# Designing an antibody against the trigger factor FKBP domain

The target is the FKBP-type prolyl isomerase domain of trigger factor from *Dichelobacter nodosus*. Its modelled binding site combines a phenylalanine-rich pocket, built largely from strands and a helix, with surrounding loops that carry several acidic residues.

Target sequence: GDRLTLDFIGTLNGEPFEGGKGEDFCFNLGSGQMLPDFERGLQGMKAGEEKSFDVQFPEDYPSENLAGKTAQFAATLKKVEAMILP

Starting antibody Fv: VH: EVQLLESGGGLVQPGGSLRLSCAASGFDVGSYVMSWVRQAPGKGLEWVSSILDFPDFTYYADSVKGRFTISRDNSKNTLYLQMNSLRAEDTAVYYCARFVFSGYPGELGQEVWGQGTTVTVSS VL: QAVLTQPASLSASPGASASLTCTLRSGINVGAKTIYWYQQKPGSPPQYLLRYNSDSNKQQGSGVPSRFSGSKDASANAGILLISGLQSEDEADYYCMIRHGDSLVFGGGTKLTVL

A model of the two together, with the target as the first chain:
């Protein structure tokens, strides 16, 4: 349930691809909102940590360049915000 | 509940402009592929545009390229469609939709559609 | 040539089954594609029914009865929506959809009449 803020760089076969960079990208970890490999790659990361992992894109992903491909992502986690329940 | 609510439709003359809005609740628009789909009176569904969850890319049907711009404002949790140089054939109900693709787990694999907003392009 | 072709109309009796087809253009192999299905009643937005790629890669939409199911006919290069035990409320327009290139593409729709 934590909300993460991170930077990342994606590559295909070692080459950066258009749109594969993100800065201050935010989402809620464990919600299933992003591709599973992306969420699994970020699991257990702490603020300030850097990690690389693979992301498999499904064949029906609406980008011809990424559909059915495996990309590598290098991520730097900048912020972790815990959800506070009433 | 996950909900989408479109607004901004109306009557406009050919060559005019409109901006459609789609307010989302129950999820972050920045975390999903979001799309606009339209339906002309008495006709079928036609995909118009998508903005991807990752990376943040935009795509358009050939019929609207160069005239329409999809965008979102994550701080307002709202998807937009800026429609310029409108033509009579753009007359339709415009739906906002959250599409979910293979590999997304659980209940987040469910698609969500709004109720639509009507755009009429007429002299 | 249209990317997806659906028959314009289909009629079937209450209690029977209806098999709705979504034929892909030559050059697009149905075996590689996930087929999405939607129901639309007059005056309402489309409602997601299900998607089907294979028996191990499919999803039923929330609240969609199990009498709706997806399959493929490889010899016809088509996705299939099967509706069994037809009820009067199943009378609607039905659309299929696939990803093609960077686009999402809908079929022309089939109007199902339950007589």
């Amino acid at each position: 349930g934590d909300r993460l803020t991170l930077d990342f760089i994606g590559t295909l076969n070692g080459e950066p691809f258009e749109g594969g960079k993100g800065e201050d990208f935010c989402f809620n970890l464990g919600s299933g909102q992003m591709l599973p490999d992306f969420e699994r790659g970020l699991q257990g990361m702490k603020a300030g940590e850097e990690k690389s992992f693979d992301v498999q894109f499904p064949e029906d992903y609406p980008s011809e360049n990424l559909a059915g491909k495996t990309a590598q992502f290098a991520a730097t986690l900048k912020k972790v915000e815990a959800m506070i329940l009433p | 509940e996950v909900q989408l609510l479109e607004s901004g439709g109306g009557l406009v003359q050919p060559g005019g402009s409109l901006r459609l809005s789609c307010a989302a609740s129950g999820f972050d628009v920045g975390s999903y592929v979001m799309s606009w789909v339209r339906q002309a009176p008495g006709k079928g569904l036609e995909w118009v545009s998508s903005i991807l969850d990752f990376p943040d890319f935009t795509y358009y049907a050939d019929s609207v390229k160069g005239r329409f711009t999809i965008s979102r404002d994550n701080s307002k949790n709202t998807l937009y469609l800026q429609m310029n140089s409108l033509r009579a054939e753009d007359t339709a109900v415009y739906y906002c939709a959250r599409f979910v693709f293979s590999g997304y787990p659980g209940e987040l694999g469910q698609e969500v559609w709004g109720q639509g907003t009507t755009v009429t392009v007429s002299s | 040539q249209a990317v997806l072709t659906q028959p314009a109309s289909l009629s079937a009796s209450p209690g029977a089954s209806a098999s709705l087809t979504c034929t892909l253009r030559s050059g697009i192999n149905v075996g590689a594609k996930t087929i999405y299905w939607y129901q639309q009643k007059p005056g309402s937005p489309p409602q997601y029914l299900l998607r089907y790629n294979s028996d191990s890669n499919k999803q039923q939409g929330s609240g969609v009865p199990s009498r709706f199911s997806g399959s493929k006919d490889a010899s016809a290069n088509a996705g299939i929506l099967l509706i069994s035990g037809l009820q009067s409320e199943d009378e609607a327009d039905y659309y299929c959809m696939i990803r093609h290139g960077d686009s999402l593409v809908f079929g022309g729709g089939t109007k199902l009449t339950v007589l």

All structures are computed rather than measured, as are the outcomes, which come from comparing predicted interfaces. Antibody residues are marked VH or VL and numbered sequentially along each chain. Each trial modifies the best design so far.

## The VH loops at target Q33, Y61 and P62

What affinity change is expected from VH L52F+F101M? A decrease, so the starting design stays. Beforehand, VH L52 rests against target Y61 and P62, and VH F101 against target D60 and P62. The variant cannot be placed reliably on the target, so its contacts are unknown, and neither mutation can be blamed alone.

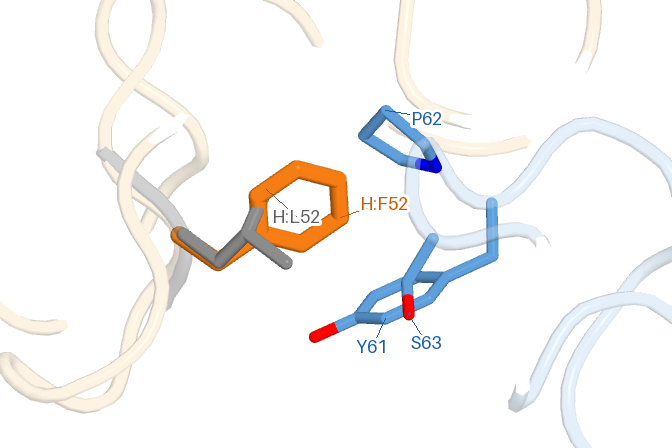
VH L52F is overlaid on the earlier design's pose near target Y61, P62 and S63, with the old side chain gray, the new one orange and the target's residues blue. Each close-up shows one of several predicted models, with close polar atoms joined by dashes; the text goes by what most predictions agree on, which may be fewer bonds.

Is VH Y32N+P55I worth pursuing for binding? Yes, it is predicted to bind far better, and both mutations carry forward. In CDR-H1, VH N32 hydrogen-bonds to target Q33, where tyrosine only packed. In CDR-H2, VH I55 keeps proline's contacts with target G19 and L66 and also reaches F17, F57 and F73. A polar partner for glutamine and a better-filled pocket may both help, but this trial cannot separate them.

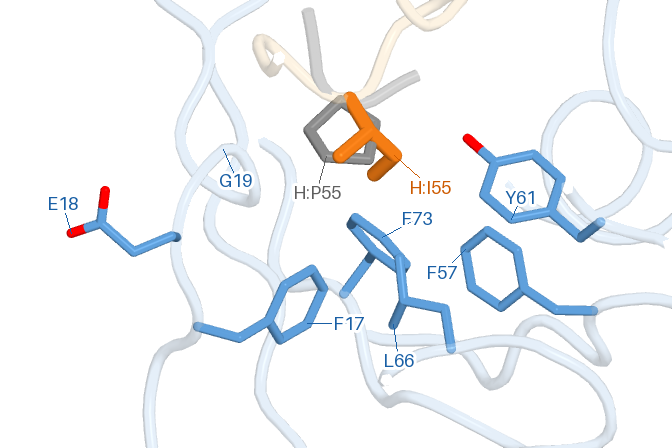
VH P55I is shown among target F17, G19, F57, L66 and F73.

Does VH D53N lose affinity for the target? Yes, the predicted loss is large. Asparagine keeps the hydrogen bond to target Y61 but stops packing against it. Although some contacts form elsewhere, VH I55 loses target L66 and F73, and VH D56 loses its backbone hydrogen bond to target G19. Aspartate may hold CDR-H2 in a shape that fits the pocket.

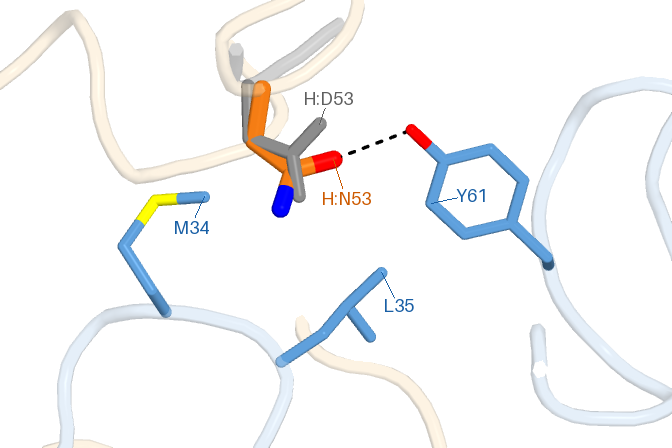
VH D53N is shown beside target M34, L35 and Y61.

## CDR-L3 and the target's acidic loop

Does VH N32Y + VL R99H push affinity up or down? Down, according to the prediction. Restoring VH Y32 trades the hydrogen bond to target Q33 for packing. VL R99 hydrogen-bonds to the backbone of target E59 and Y61, forms a salt bridge with E59, and touches D60, P62 and A67; histidine retains only P62. Arginine's reach and charge seem suited to this loop, though either mutation could account for the decline.

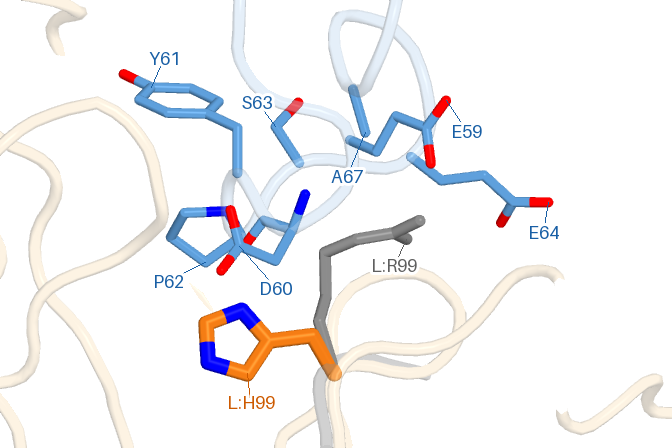
VL R99H is shown along target E59 to E64 and A67.

Is VL D102Y worse at binding than the best design so far? Yes, it is computed to be far worse. Aspartate hydrogen-bonds to the backbone of target E64, despite their like charges. Tyrosine instead lies against target E64 and N65, while VH N32 loses its bond to target Q33, and VL T34 and R99 each lose a polar link to target E59. These bonds apparently outweigh any relief from charge repulsion.

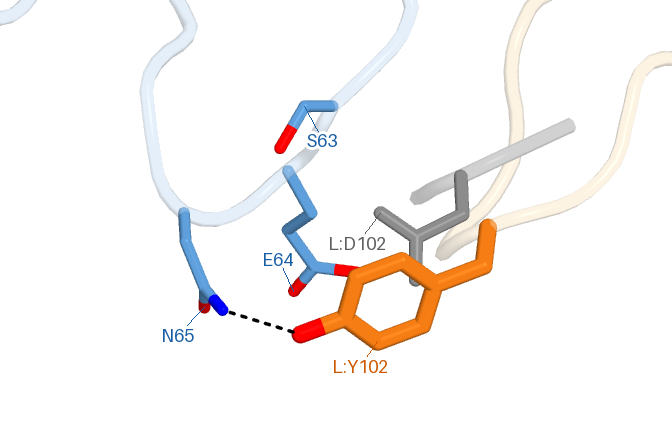
VL D102Y is shown near target S63, E64 and N65.

## CDR-H3 at target D60

How would binding shift with VH F101K? It is expected to weaken sharply. Phenylalanine covers target D60 and P62, whereas lysine hydrogen-bonds to the backbone of target Q33. VH S102 and VL T34 also lose hydrogen bonds to the acidic loop. The new positive charge finds no salt bridge, and the ring's broad surface seems more useful here.

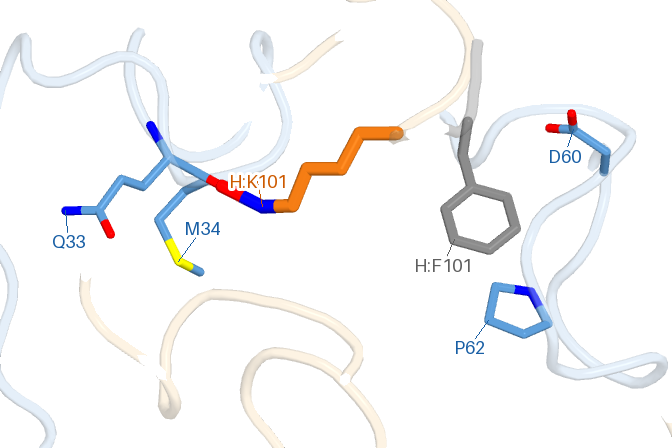
VH F101K is shown with target Q33, M34, D60 and P62.

What is the expected affinity change for VH S102I? A decrease. Serine hydrogen-bonds to target D60 through both backbone and side chain. Isoleucine has no hydroxyl and keeps only the backbone bond, which probably explains part of the loss; hydrogen bonds from VH D28 and VL T34 also disappear.

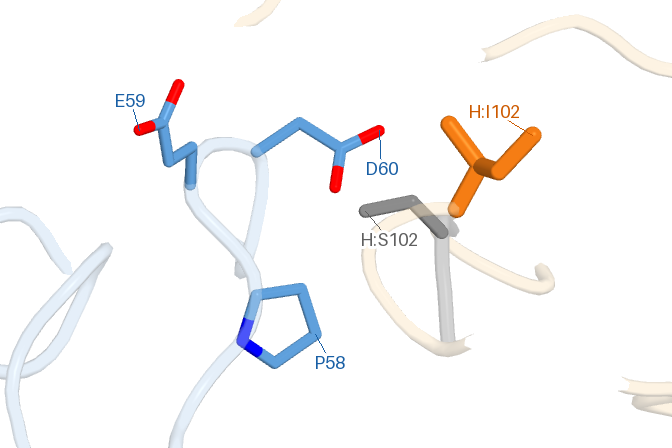
VH S102I is shown beside target P58, E59 and D60.

## CDR-H1, CDR-H2 and the aromatic pocket

Is VH F54V+S102V worth pursuing? No, its predicted binding is far worse. VH F54 normally nestles among target F8, F25, M34, L35, F38, F57 and F73, while VH S102 bonds to target D60. Valine offers neither the ring nor the hydroxyl, but the modelled complex is too uncertain to show what happens at either position.

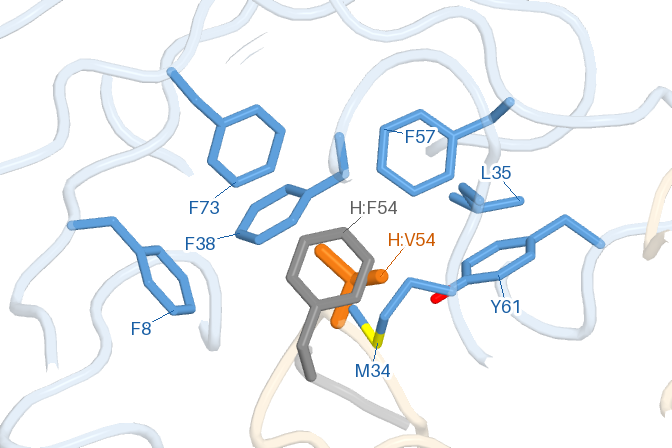
VH F54V is shown with target F8, M34, L35, F38, F57 and F73.

Does VH F27N cost affinity? Yes, a great deal in the prediction. Both side chains only graze target Q33, so direct contacts do not explain the result. Elsewhere, VH N32 loses its bond to target Q33, and VH I55 loses target L66 and F73. The phenylalanine may support the antibody's loops from within.

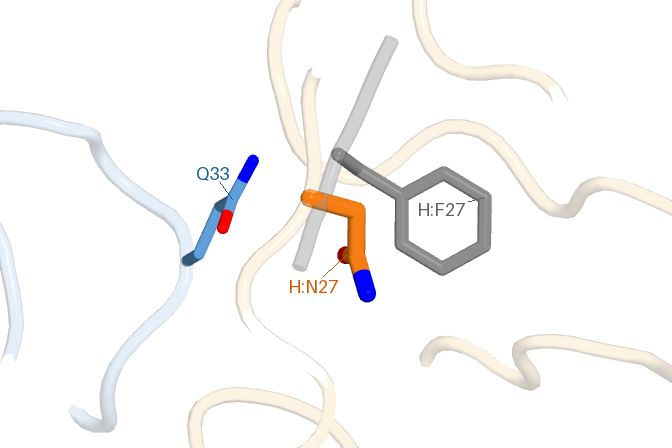
VH F27N is shown near target Q33.

Which way does VH I55M move affinity? Down, as modelled. Methionine keeps target F17, F57, L66 and F73, exchanges G19 for G20, and adds F8 and Y61. However, VH F54 loses target L35, and VL R99 loses its salt bridge to target E59. Branched isoleucine may fit better than a longer, more flexible chain, even one with wider reach.

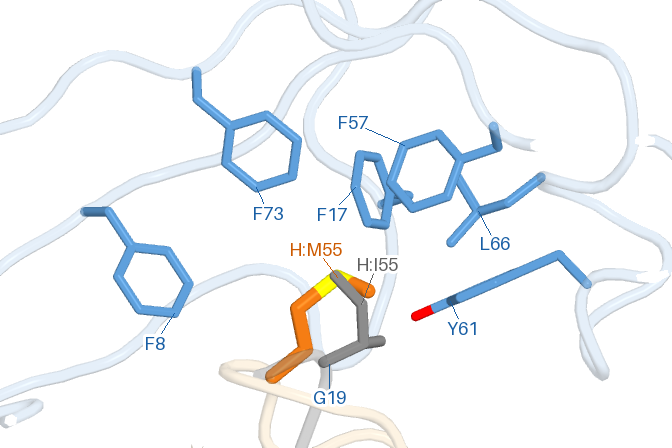
VH I55M is shown among target F8, F17, F57, Y61, L66 and F73.

Does VH L52I bind less well than the best design so far? Yes, it is predicted to bind much less well. Both isomers touch target Y61 and P62, but with isoleucine, VH F54 loses target L35 and VH I55 loses target F57 and F73. Branching nearer the backbone may shift how CDR-H2 enters the pocket.

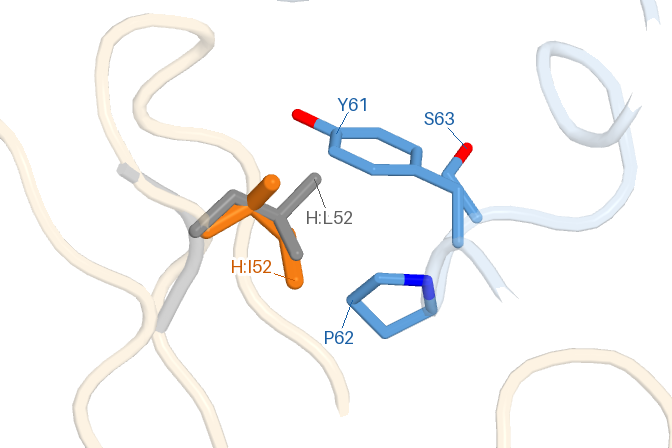
VH L52I is shown beside target Y61, P62 and S63.

## The pocket and its rim

How would binding respond to VH S31T? It is predicted to strengthen, and the mutation carries forward. In the preceding design, serine simply touches target Q33. Threonine hydrogen-bonds to that residue and packs against target F25 and M34. Its added methyl group plausibly suits the pocket's hydrophobic edge while leaving a hydroxyl available.

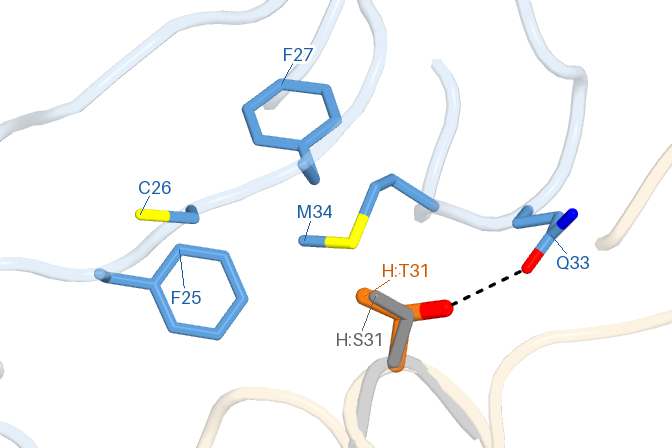
VH S31T is shown with target F25, F27, Q33 and M34.

What affinity change should we expect from VH F101L+L108P? A large decrease. VH F101 contacts target D60 and P62, and VH L108 contacts target G32 and Q33; neither replacement touches the target consistently. Leucine lacks the flat ring and proline may reshape CDR-H3, but their separate effects are unknown.

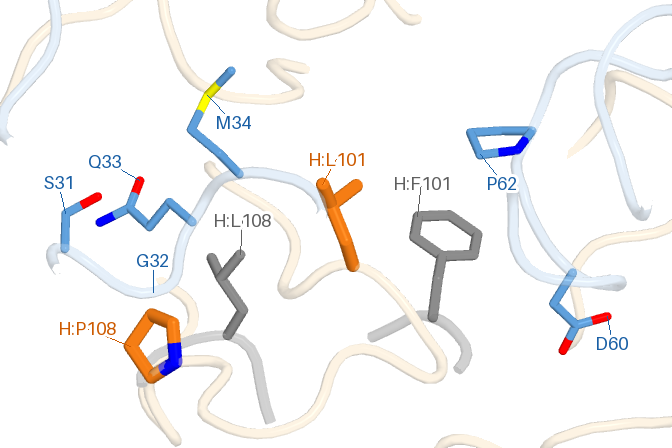
VH F101L+L108P is shown near target G32, Q33, D60 and P62.

Is VH F54V on its own worth pursuing? No, its computed binding is weaker. Valine still touches target F25 and F38 but gives up F8, M34, L35, F57 and F73. VH D28 and T31 also lose hydrogen bonds to target Q33. The smaller side chain probably leaves the pocket underfilled.

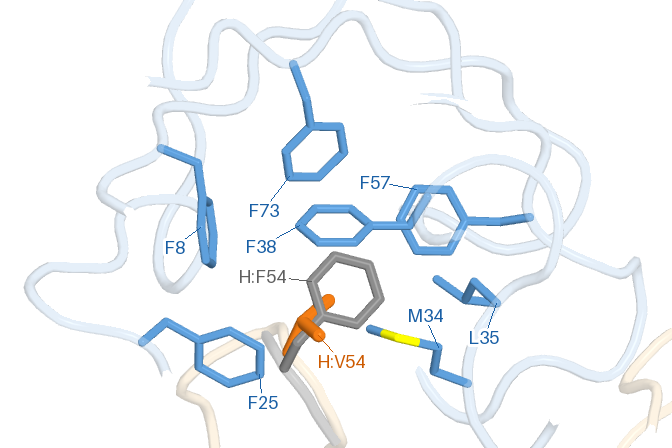
VH F54V is shown among target F8, F25, M34, L35, F38, F57 and F73.

Does VH F57L lose affinity for the target? No, it gains predicted affinity and is kept. Phenylalanine touches target E18, while leucine meets both E18 and G19. Elsewhere, VL R99 gains a salt bridge to target E64, and VH D28 loses its backbone bond to target Q33. A smaller side chain may settle more easily against the target's glycine-rich loop.

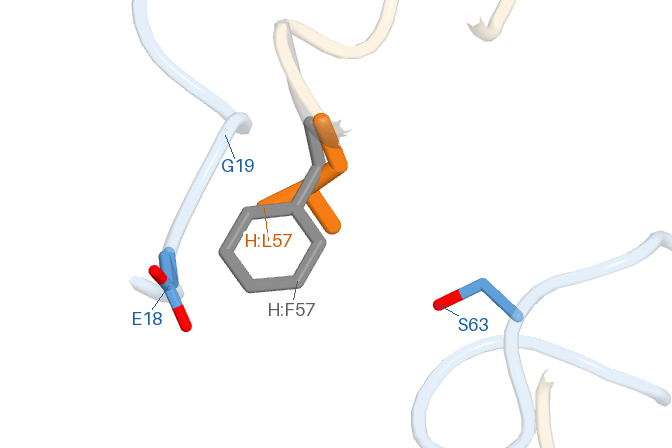
VH F57L is shown near target E18, G19 and S63.

## The whole interface

The best design overall carries VH S31T+Y32N+P55I+F57L, with VL unchanged. It is predicted to bind far better than the start, and its interface is modelled with confidence.

Final sequence: VH: EVQLLESGGGLVQPGGSLRLSCAASGFDVGTNVMSWVRQAPGKGLEWVSSILDFIDLTYYADSVKGRFTISRDNSKNTLYLQMNSLRAEDTAVYYCARFVFSGYPGELGQEVWGQGTTVTVSS VL: QAVLTQPASLSASPGASASLTCTLRSGINVGAKTIYWYQQKPGSPPQYLLRYNSDSNKQQGSGVPSRFSGSKDASANAGILLISGLQSEDEADYYCMIRHGDSLVFGGGTKLTVL

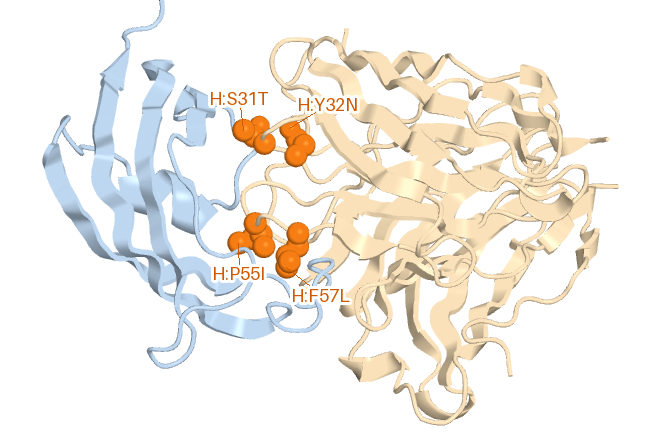
The final complex is shown with the target pale blue, the antibody pale orange and the side chains of VH S31T+Y32N+P55I+F57L as orange spheres.

The predictions favor filling the target's pocket from CDR-H2, with an aromatic ring at VH F54 and a branched hydrophobic side chain at VH I55. VH L52 and D53 appear to position this pair. At the rim, the favored residues are modest in size: VH T31, VH L57 and polar VH N32, although the last is never tested alone.

Along the target's acidic loop, the predictions favor ring packing from VH F101 and hydrogen bonds from VH S102 and VL D102, alongside the long, positive VL R99. VL T34 and Y36 add hydrogen bonds there but are not varied.

They argue against shrinking VH F54, putting methionine in place of VH I55 or lysine in place of VH F101, and exchanging the acidic loop's hydrogen-bond partners for bulkier groups. They also favor preserving the apparent loop supports: conservative mutations such as VH L52I and D53N carry large predicted costs, as does removing the ring of VH F27, which hardly meets the target.